# Fitting an antibody Fv to a bacterial TRASH domain-containing protein

The target is a TRASH domain-containing protein from Bacteria: MITDPVCGKRINRGKAHAVVEHEGVAYSLCCPLCQAEFERNPRTYAKPALGEKARKKPDRHPYRGQ

The starting Fv, with heavy (HC) and light (LC) chains each numbered sequentially: VH: QVQLVQSGAEVKKPGASVKVSCKASGYTFIRDTIHWVRQAPGQGLEWMGEIKVIFGLTNYNEKFKSRVTMTRDTSTSTVYMELSSLRSEDTAVYYCARTNAESPDVLWGQGTTVTVSS VL: DIQMTQSPSSLSASVGDRVTITCRASQGIYDDLAWYQQKPGKAPKLLIYSASSLITGVPSRFSGSGSGTDFTFTISSLQPEDIATYYCQQEYDDPLTFGQGTKLEIK

Modelled complex:
């Protein structure tokens, strides 16, 4: 369960419209308006406790575009 | 100190409309999603829809979509839910509830009783 | 729509008893499940979010578990103030839906 940092809607990360990384933390946004607002004002909304540490699915190819 | 305060009880006739208010106090509510949930006497809870306060963007339960309108007035920290074409089965307590990014908790208003009787 | 089915619909138990309520979703909802307590004449109160996470200030005798479709709410030692109706709610997909409720009484 994740909360959209812009609008406060609770969403499952698999149902997010977008996931946006800011300073190593992934934030889930529930709609295009929330995504645009987050990207315009990341410092206003980005609190690490609201996101997840940015990490890939288990990636077994460490040589991909590092 | 943070609370949602709803408007008072209403008695309506079938076919009328009702507009319930929900005022946020003790905090800045722009980043809230406000949900409306109703409960008929002796029955369970039914989600009616939500409004993202920052955009005024609504999402309605399809069951109510043709009859419900949710709006907000950011200058008064208030959201409204209007239900039209009332019928006896709309008799219920109507709650507003908020979610936001600052807490996993959900804040509930005290409820507004709407009675629809002929 | 995702239907949430609670069992039992009502329950009588004694102070000190372990109480268990179950909730089943009509499709997988991961851990996107909340448990609410509602006392007569009052708004619902959130106790547990994300299936197993306690809201701050909720007594530790309350717990939740499960994922996918099958969820369990437990009161480890029933207290008199726990008399209420309990609801599960899925937060996975719109429309958000509640279980029909479980009315808990002291015998």
């Amino acid at each position: 369960m994740i909360t959209d940092p812009v609008c406060g809607k609770r969403i499952n990360r698999g149902k997010a419209h977008a996931v946006v990384e800011h300073e190593g933390v992934a934030y889930s946004l529930c709609c295009p308006l929330c995504q645009a607002e987050f990207e315009r004002n990341p410092r206003t909304y980005a609190k690490p406790a609201l996101g997840e540490k940015a990490r890939k699915k288990p990636d077994r190819h460490p040589y991909r575009g590092q | 100190q943070v609370q949602l305060v709803q408007s008072g009880a209403e008695v309506k006739k079938p076919g009328a409309s009702v507009k319930v208010s929900c005022k946020a106090s003790g905090y800045t509510f722009i980043r809230d999603t406000i949900h409306w949930v109703r409960q008929a006497p002796g029955q369970g809870l039914e989600w009616m829809g939500e409004i993202k306060v920052i955009f005024g963007l609504t999402n309605y339960n399809e069951k109510f979509k043709s009859r419900v309108t949710m709006t907000r007035d950011t200058s008064t920290s208030t959201v409204y839910m209007e239900l039209s074409s009332l019928r006896s089965e709309d008799t219920a307590v109507y709650y507003c509830a908020r979610t936001n990014a600052e807490s996993p908790d959900v804040l509930w208003g005290q409820g507004t009783t709407v009675t629809v009787s002929s | 729509d995702i239907q949430m089915t609670q069992s039992p619909s009502s329950l009588s138990a004694s102070v000190g008893d372990r109480v268990t309520i179950t909730c089943r979703a009509s499709q997988g909802i991961y851990d996107d499940l909340a448990w609410y307590q509602q006392k007569p004449g009052k708004a619902p109160k959130l106790l547990i979010y994300s299936a197993s996470s306690l809201i701050t200030g909720v007594p530790s005798r309350f717990s939740g578990s499960g994922s996918g479709t099958d969820f369990t709410f437990t009161i480890s030692s029933l207290q008199p103030e726990d008399i209420a109706t309990y609801y599960c709610q899925q937060e996975y997909d719109d429309p958000l839906t509640f279980g029909q409720g479980t009315k808990l009484e002291i015998k």

All structures and outcomes here are model predictions, not experimental measurements.

## Round 1

What happens when LC D94G replaces an aspartate that forms a salt bridge with target K9?

The variant ranks worse than its parent, the starting design, and is dropped. It cannot be placed confidently on the target. Losing the charge pair probably matters, and glycine may also loosen CDR-L3.

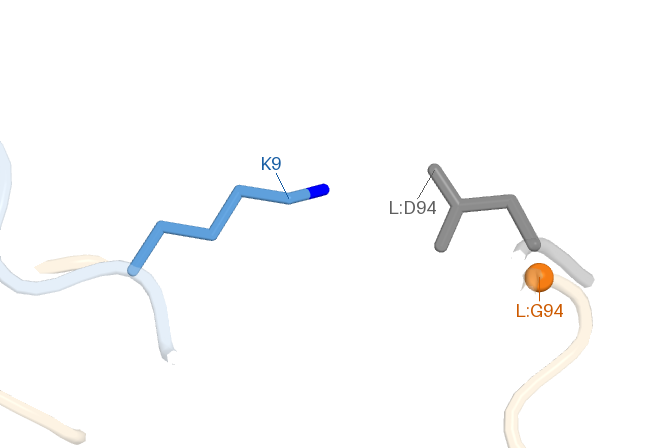
LC D94G near target K9, with the old side chain gray, the new residue orange and target residues blue. Only one of the repeated predictions is pictured each time, with dashes for its possible hydrogen bonds; a bond that most other predictions lack is treated as absent in the text.

## Round 2

How does LC S50T fare, where a CDR-L2 serine only grazes target M1?

It ranks better and becomes the parent. Threonine adds a methyl group but also just brushes M1, so the contacts leave the gain unexplained.

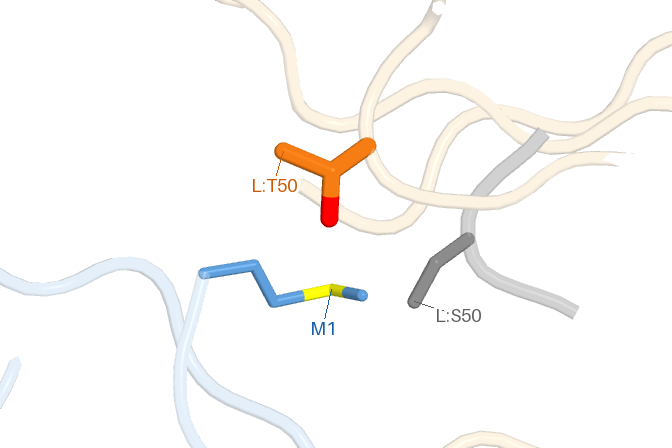
LC S50T beside target M1.

## Round 3

What do HC R31M, HC P104W and LC D93W do together? HC R31 hydrogen-bonds to the target's T44 backbone and rests against Y45, near the like charge of K47. The HC P104 backbone hydrogen-bonds to target R10, and LC D93 pairs with target K15.

The trio ranks worse and is discarded. No reliable binding mode emerges. Trading charged groups for hydrophobic ones or reshaping CDR-H3 could be responsible, but the effects cannot be separated.

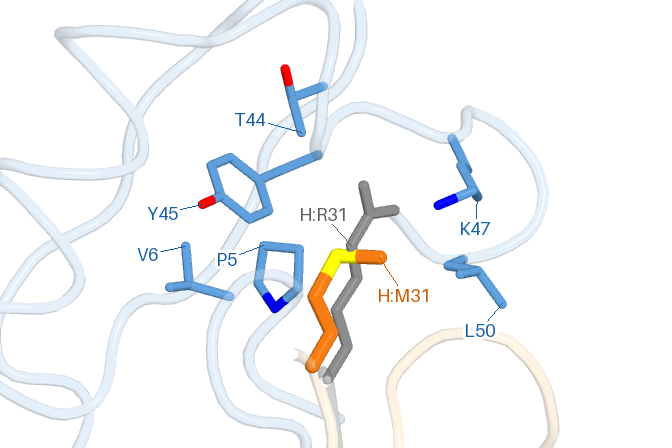
HC R31M near target T44, Y45 and K47.

## Round 4

What about HC R31W alone, replacing the same arginine against target T44 and Y45?

This ranks far worse, and the parent stays. The complex becomes uncertain, perhaps because the bulky, rigid indole cannot fit where a flexible arginine does.

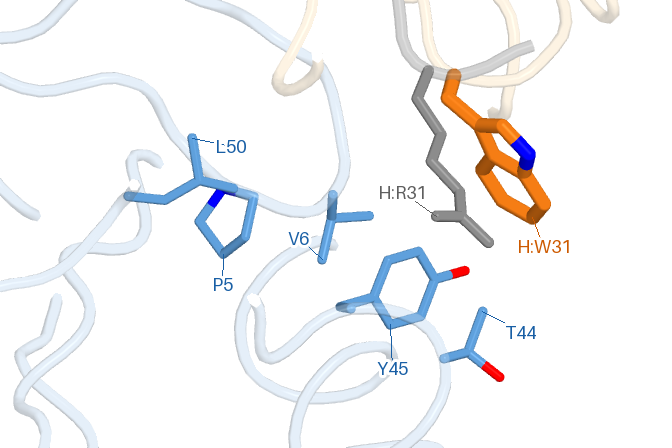
HC R31W near target V6, T44 and Y45.

## Round 5

What does LC Y30R do where a CDR-L1 tyrosine skims target N12?

The design ranks worse and is set aside, even though arginine hydrogen-bonds to N12. The contacts do not explain this, though added positive charge may suit this lysine- and arginine-rich target poorly.

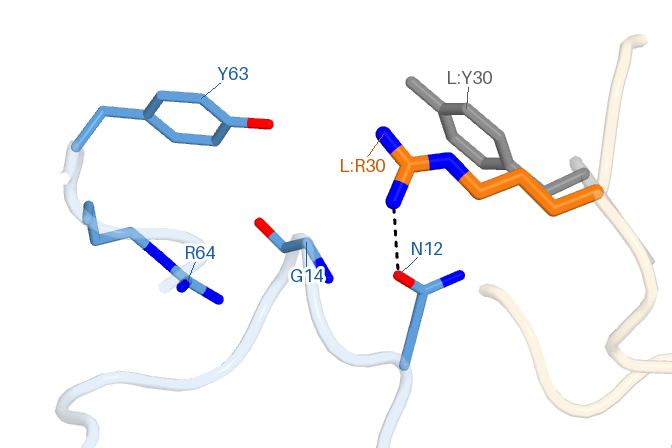
LC Y30R with target N12, G14, Y63 and R64.

## Round 6

How does HC A101E affect CDR-H3, where alanine sits against target L50?

It ranks far worse, so alanine stays. The variant has no dependable placement. Glutamate is probably too large for this spot, or too costly to strip of water beside a leucine.

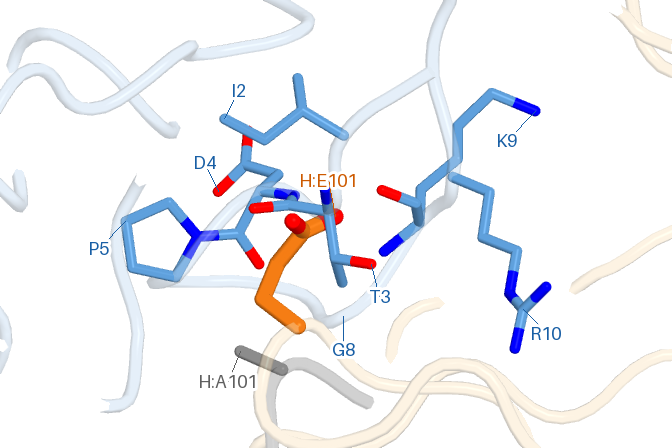
HC A101E, overlaid on the parent's pose, near target D4, P5 and G8.

## Round 7

What follows from HC R31K, HC D32F and HC A101S? On the target, the arginine meets T44 and Y45, the aspartate grazes C7, and the alanine touches L50.

Together they rank worse and are not kept. Lysine preserves the T44 and Y45 contacts, phenylalanine hardly reaches C7, and serine lies against target P5, hydrogen-bonding to its backbone. LC E91 loses its packing with target M1, a possible cost that cannot be traced to any one replacement.

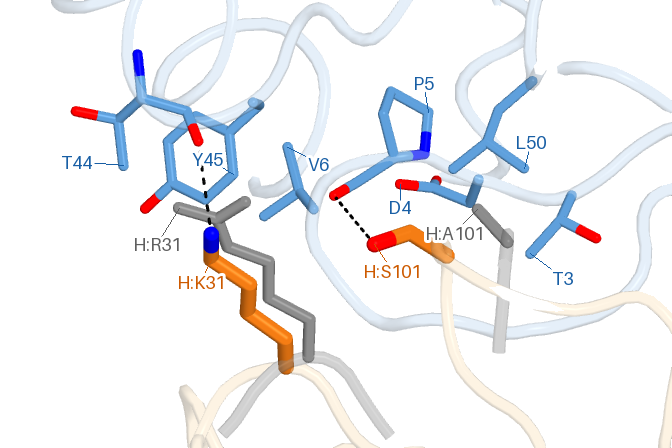
HC R31K and HC A101S with target P5, T44, Y45 and L50.

## Round 8

How do HC K52R and HC N100E compare with the parent? The CDR-H2 lysine lies against target C7 and C34, while the asparagine brushes target T3 and G8.

The pair ranks about the same, and the parent is retained. Arginine meets target C7, K9 and C30, while glutamate stays marginal. Gains elsewhere, including a salt bridge from LC D31 to target R13, may offset losses such as the hydrogen bond from LC D32 to target N12.

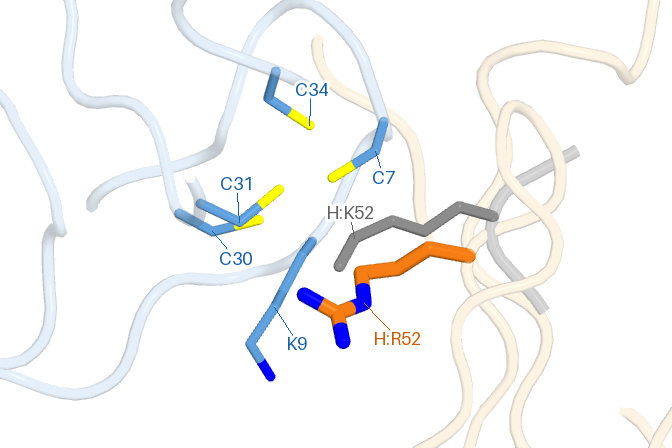
HC K52R among target C7, K9, C30 and C34.

## Round 9

What comes of HC T33F, HC A101L and LC Y49W? The threonine hydrogen-bonds to the target backbone at C7 and K9, the alanine touches target L50, and the framework tyrosine skims target R10.

The combination ranks far worse and is abandoned. Its position on the target is unresolved. Every replacement adds bulk and phenylalanine lacks threonine's hydroxyl, so crowding and lost hydrogen bonds are both plausible causes.

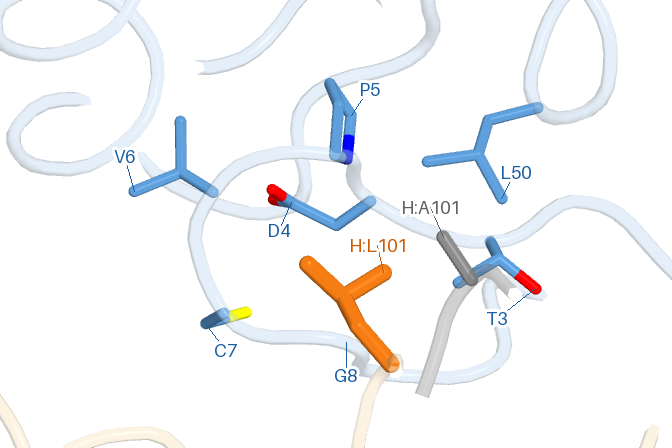
HC A101L near target P5, G8 and L50.

## Round 10

What happens with HC D32G, HC N100G and HC E102D? The aspartate grazes target C7, the asparagine brushes target T3 and G8, and the glutamate has no lasting contact.

This set ranks better and is carried forward. The new residues make little or no contact, but HC I54 now meets target E37 and LC T50 settles against target M1. Hydrogen bonds to the target's T44 and K9 backbones disappear, as does HC F55's contact with target V6. The glycines may let the loops resettle, although no replacement is tested alone.

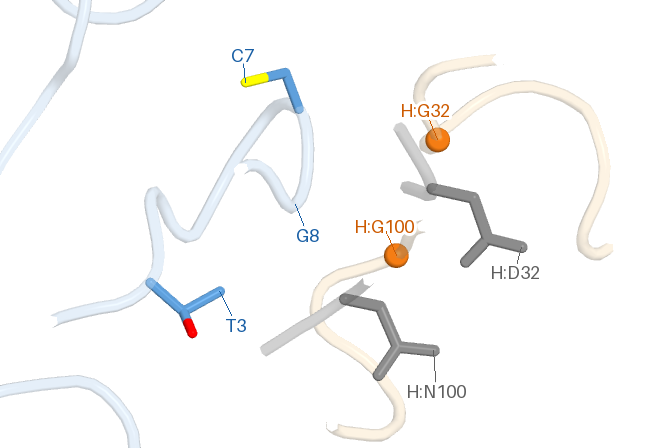
HC N100G and HC D32G near target T3, C7 and G8.

## Round 11

How do HC P104I, LC T50P and LC E91N fare? Both LC residues lie against target M1, while target R10 forms a salt bridge with LC E91 and a hydrogen bond with the HC P104 backbone.

They rank worse, leaving the parent in place. Isoleucine finds no steady partner, and the new proline and asparagine only skim R10. HC T33 also loses its backbone pairing with target C7. The weakened contacts around M1 and R10 probably contribute.

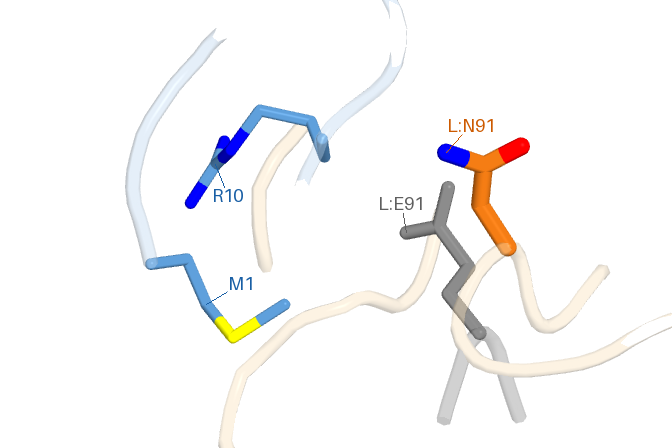
LC E91N with target M1 and R10.

## Round 12

What does HC R31Y do, now that the arginine simply rests against target Y45?

Tyrosine ranks better, giving a new parent. It keeps the Y45 contact, and HC F55 regains target V6. With the T44 hydrogen bond already gone, a neutral ring smaller than tryptophan's may suit this aromatic neighbor better than arginine does.

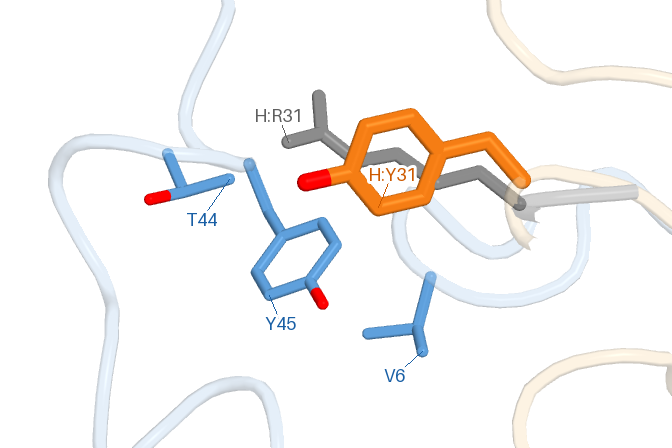
HC R31Y beside target V6, T44 and Y45.

## Round 13

What about HC V106L and LC D31E, where the old residues lightly touch target R10 and M1, respectively?

The variant ranks better, and both replacements are kept. Neither new residue holds a steady target contact, and HC F55 loses target V6 again, so the contacts offer no explanation.

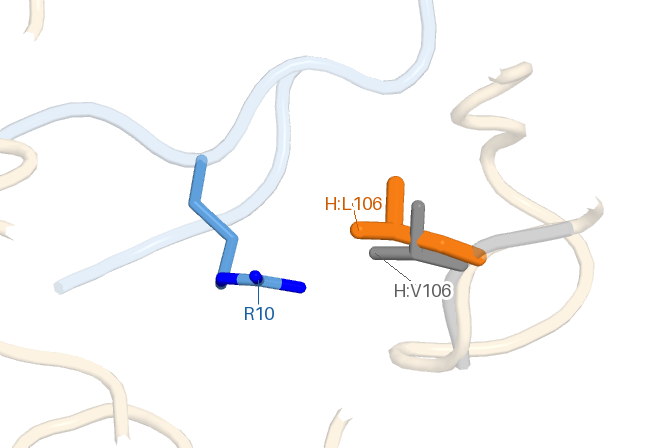
HC V106L with target R10.

## Round 14

How does LC Y30E fare in place of the tyrosine that skims target N12?

The ranking is essentially unchanged, so tyrosine stays. Glutamate hydrogen-bonds to N12 and HC F55 recovers target V6, but LC Y92 loses its packing with N12. These shifts may cancel out.

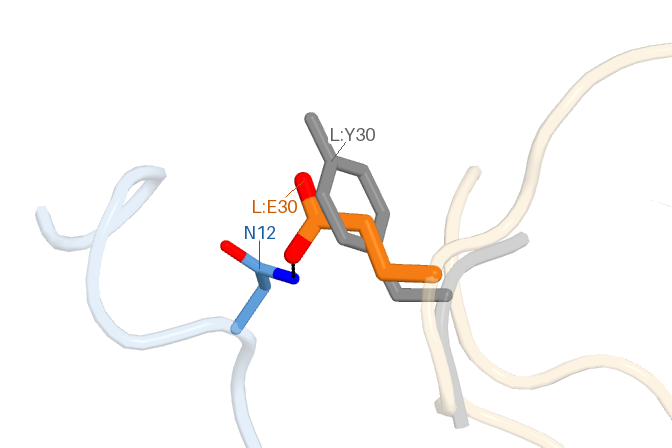
LC Y30E beside target N12.

## Round 15

What results from HC Y31G, HC F55I and HC G100E? On the target, the tyrosine meets Y45, the phenylalanine covers helix residues L33, C34 and E37, and the glycine brushes G8.

The design ranks far worse and is dropped. Isoleucine keeps the helix contacts and glutamate stays marginal, but HC G31 merely grazes target V6. Packing with target M1, K9 and C31 diminishes, while HC G32 gains a backbone hydrogen bond to target V6 and HC D102 a salt bridge to target K47. Removing the aromatic rings may outweigh these gains, though no single cause is isolated.

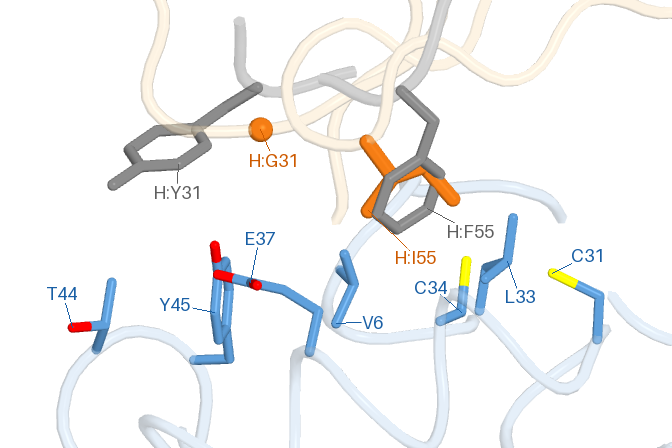
HC F55I and HC Y31G with target V6, L33, C34, E37 and Y45.

## The final design

The best design comes from round 13 and ranks far better than the start, with a confidently predicted interface. It carries HC R31Y, D32G, N100G, E102D and V106L, plus LC D31E and S50T.

Its sequence: VH: QVQLVQSGAEVKKPGASVKVSCKASGYTFIYGTIHWVRQAPGQGLEWMGEIKVIFGLTNYNEKFKSRVTMTRDTSTSTVYMELSSLRSEDTAVYYCARTGADSPDLLWGQGTTVTVSS VL: DIQMTQSPSSLSASVGDRVTITCRASQGIYEDLAWYQQKPGKAPKLLIYTASSLITGVPSRFSGSGSGTDFTFTISSLQPEDIATYYCQQEYDDPLTFGQGTKLEIK

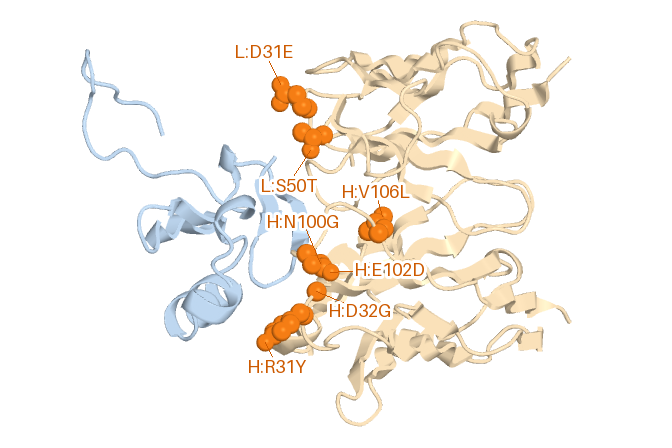
The final complex, with the target pale blue, the binder pale orange and side chains that differ from the start as orange spheres.

## What does this target want from a binder?

The predictions favor acidic side chains facing the target's basic ones: HC E50 with K9, LC E91 with R10 and LC D93 with K15. They also favor aspartate over glycine at LC 94. Hydrogen bonds link HC T33 to the target's C7 backbone, the HC P104 backbone to target R10, and LC D32 to target N12.

Aromatic rings supply much of the modelled packing: HC Y31 on target Y45, HC F55 on the helix bearing L33, C34 and E37, and LC Y92 on target N12 and K15. HC K52 lies against the target's cysteines, LC T50 meets target M1, and the small HC A101 fits beside target P5.

The predictions argue against tryptophan at HC 31, glutamate at HC 101, arginine at LC 30, and enlarging several interface residues at once. A new hydrogen bond is not enough to improve a design, while changes at the interface's edge can help with little direct contact.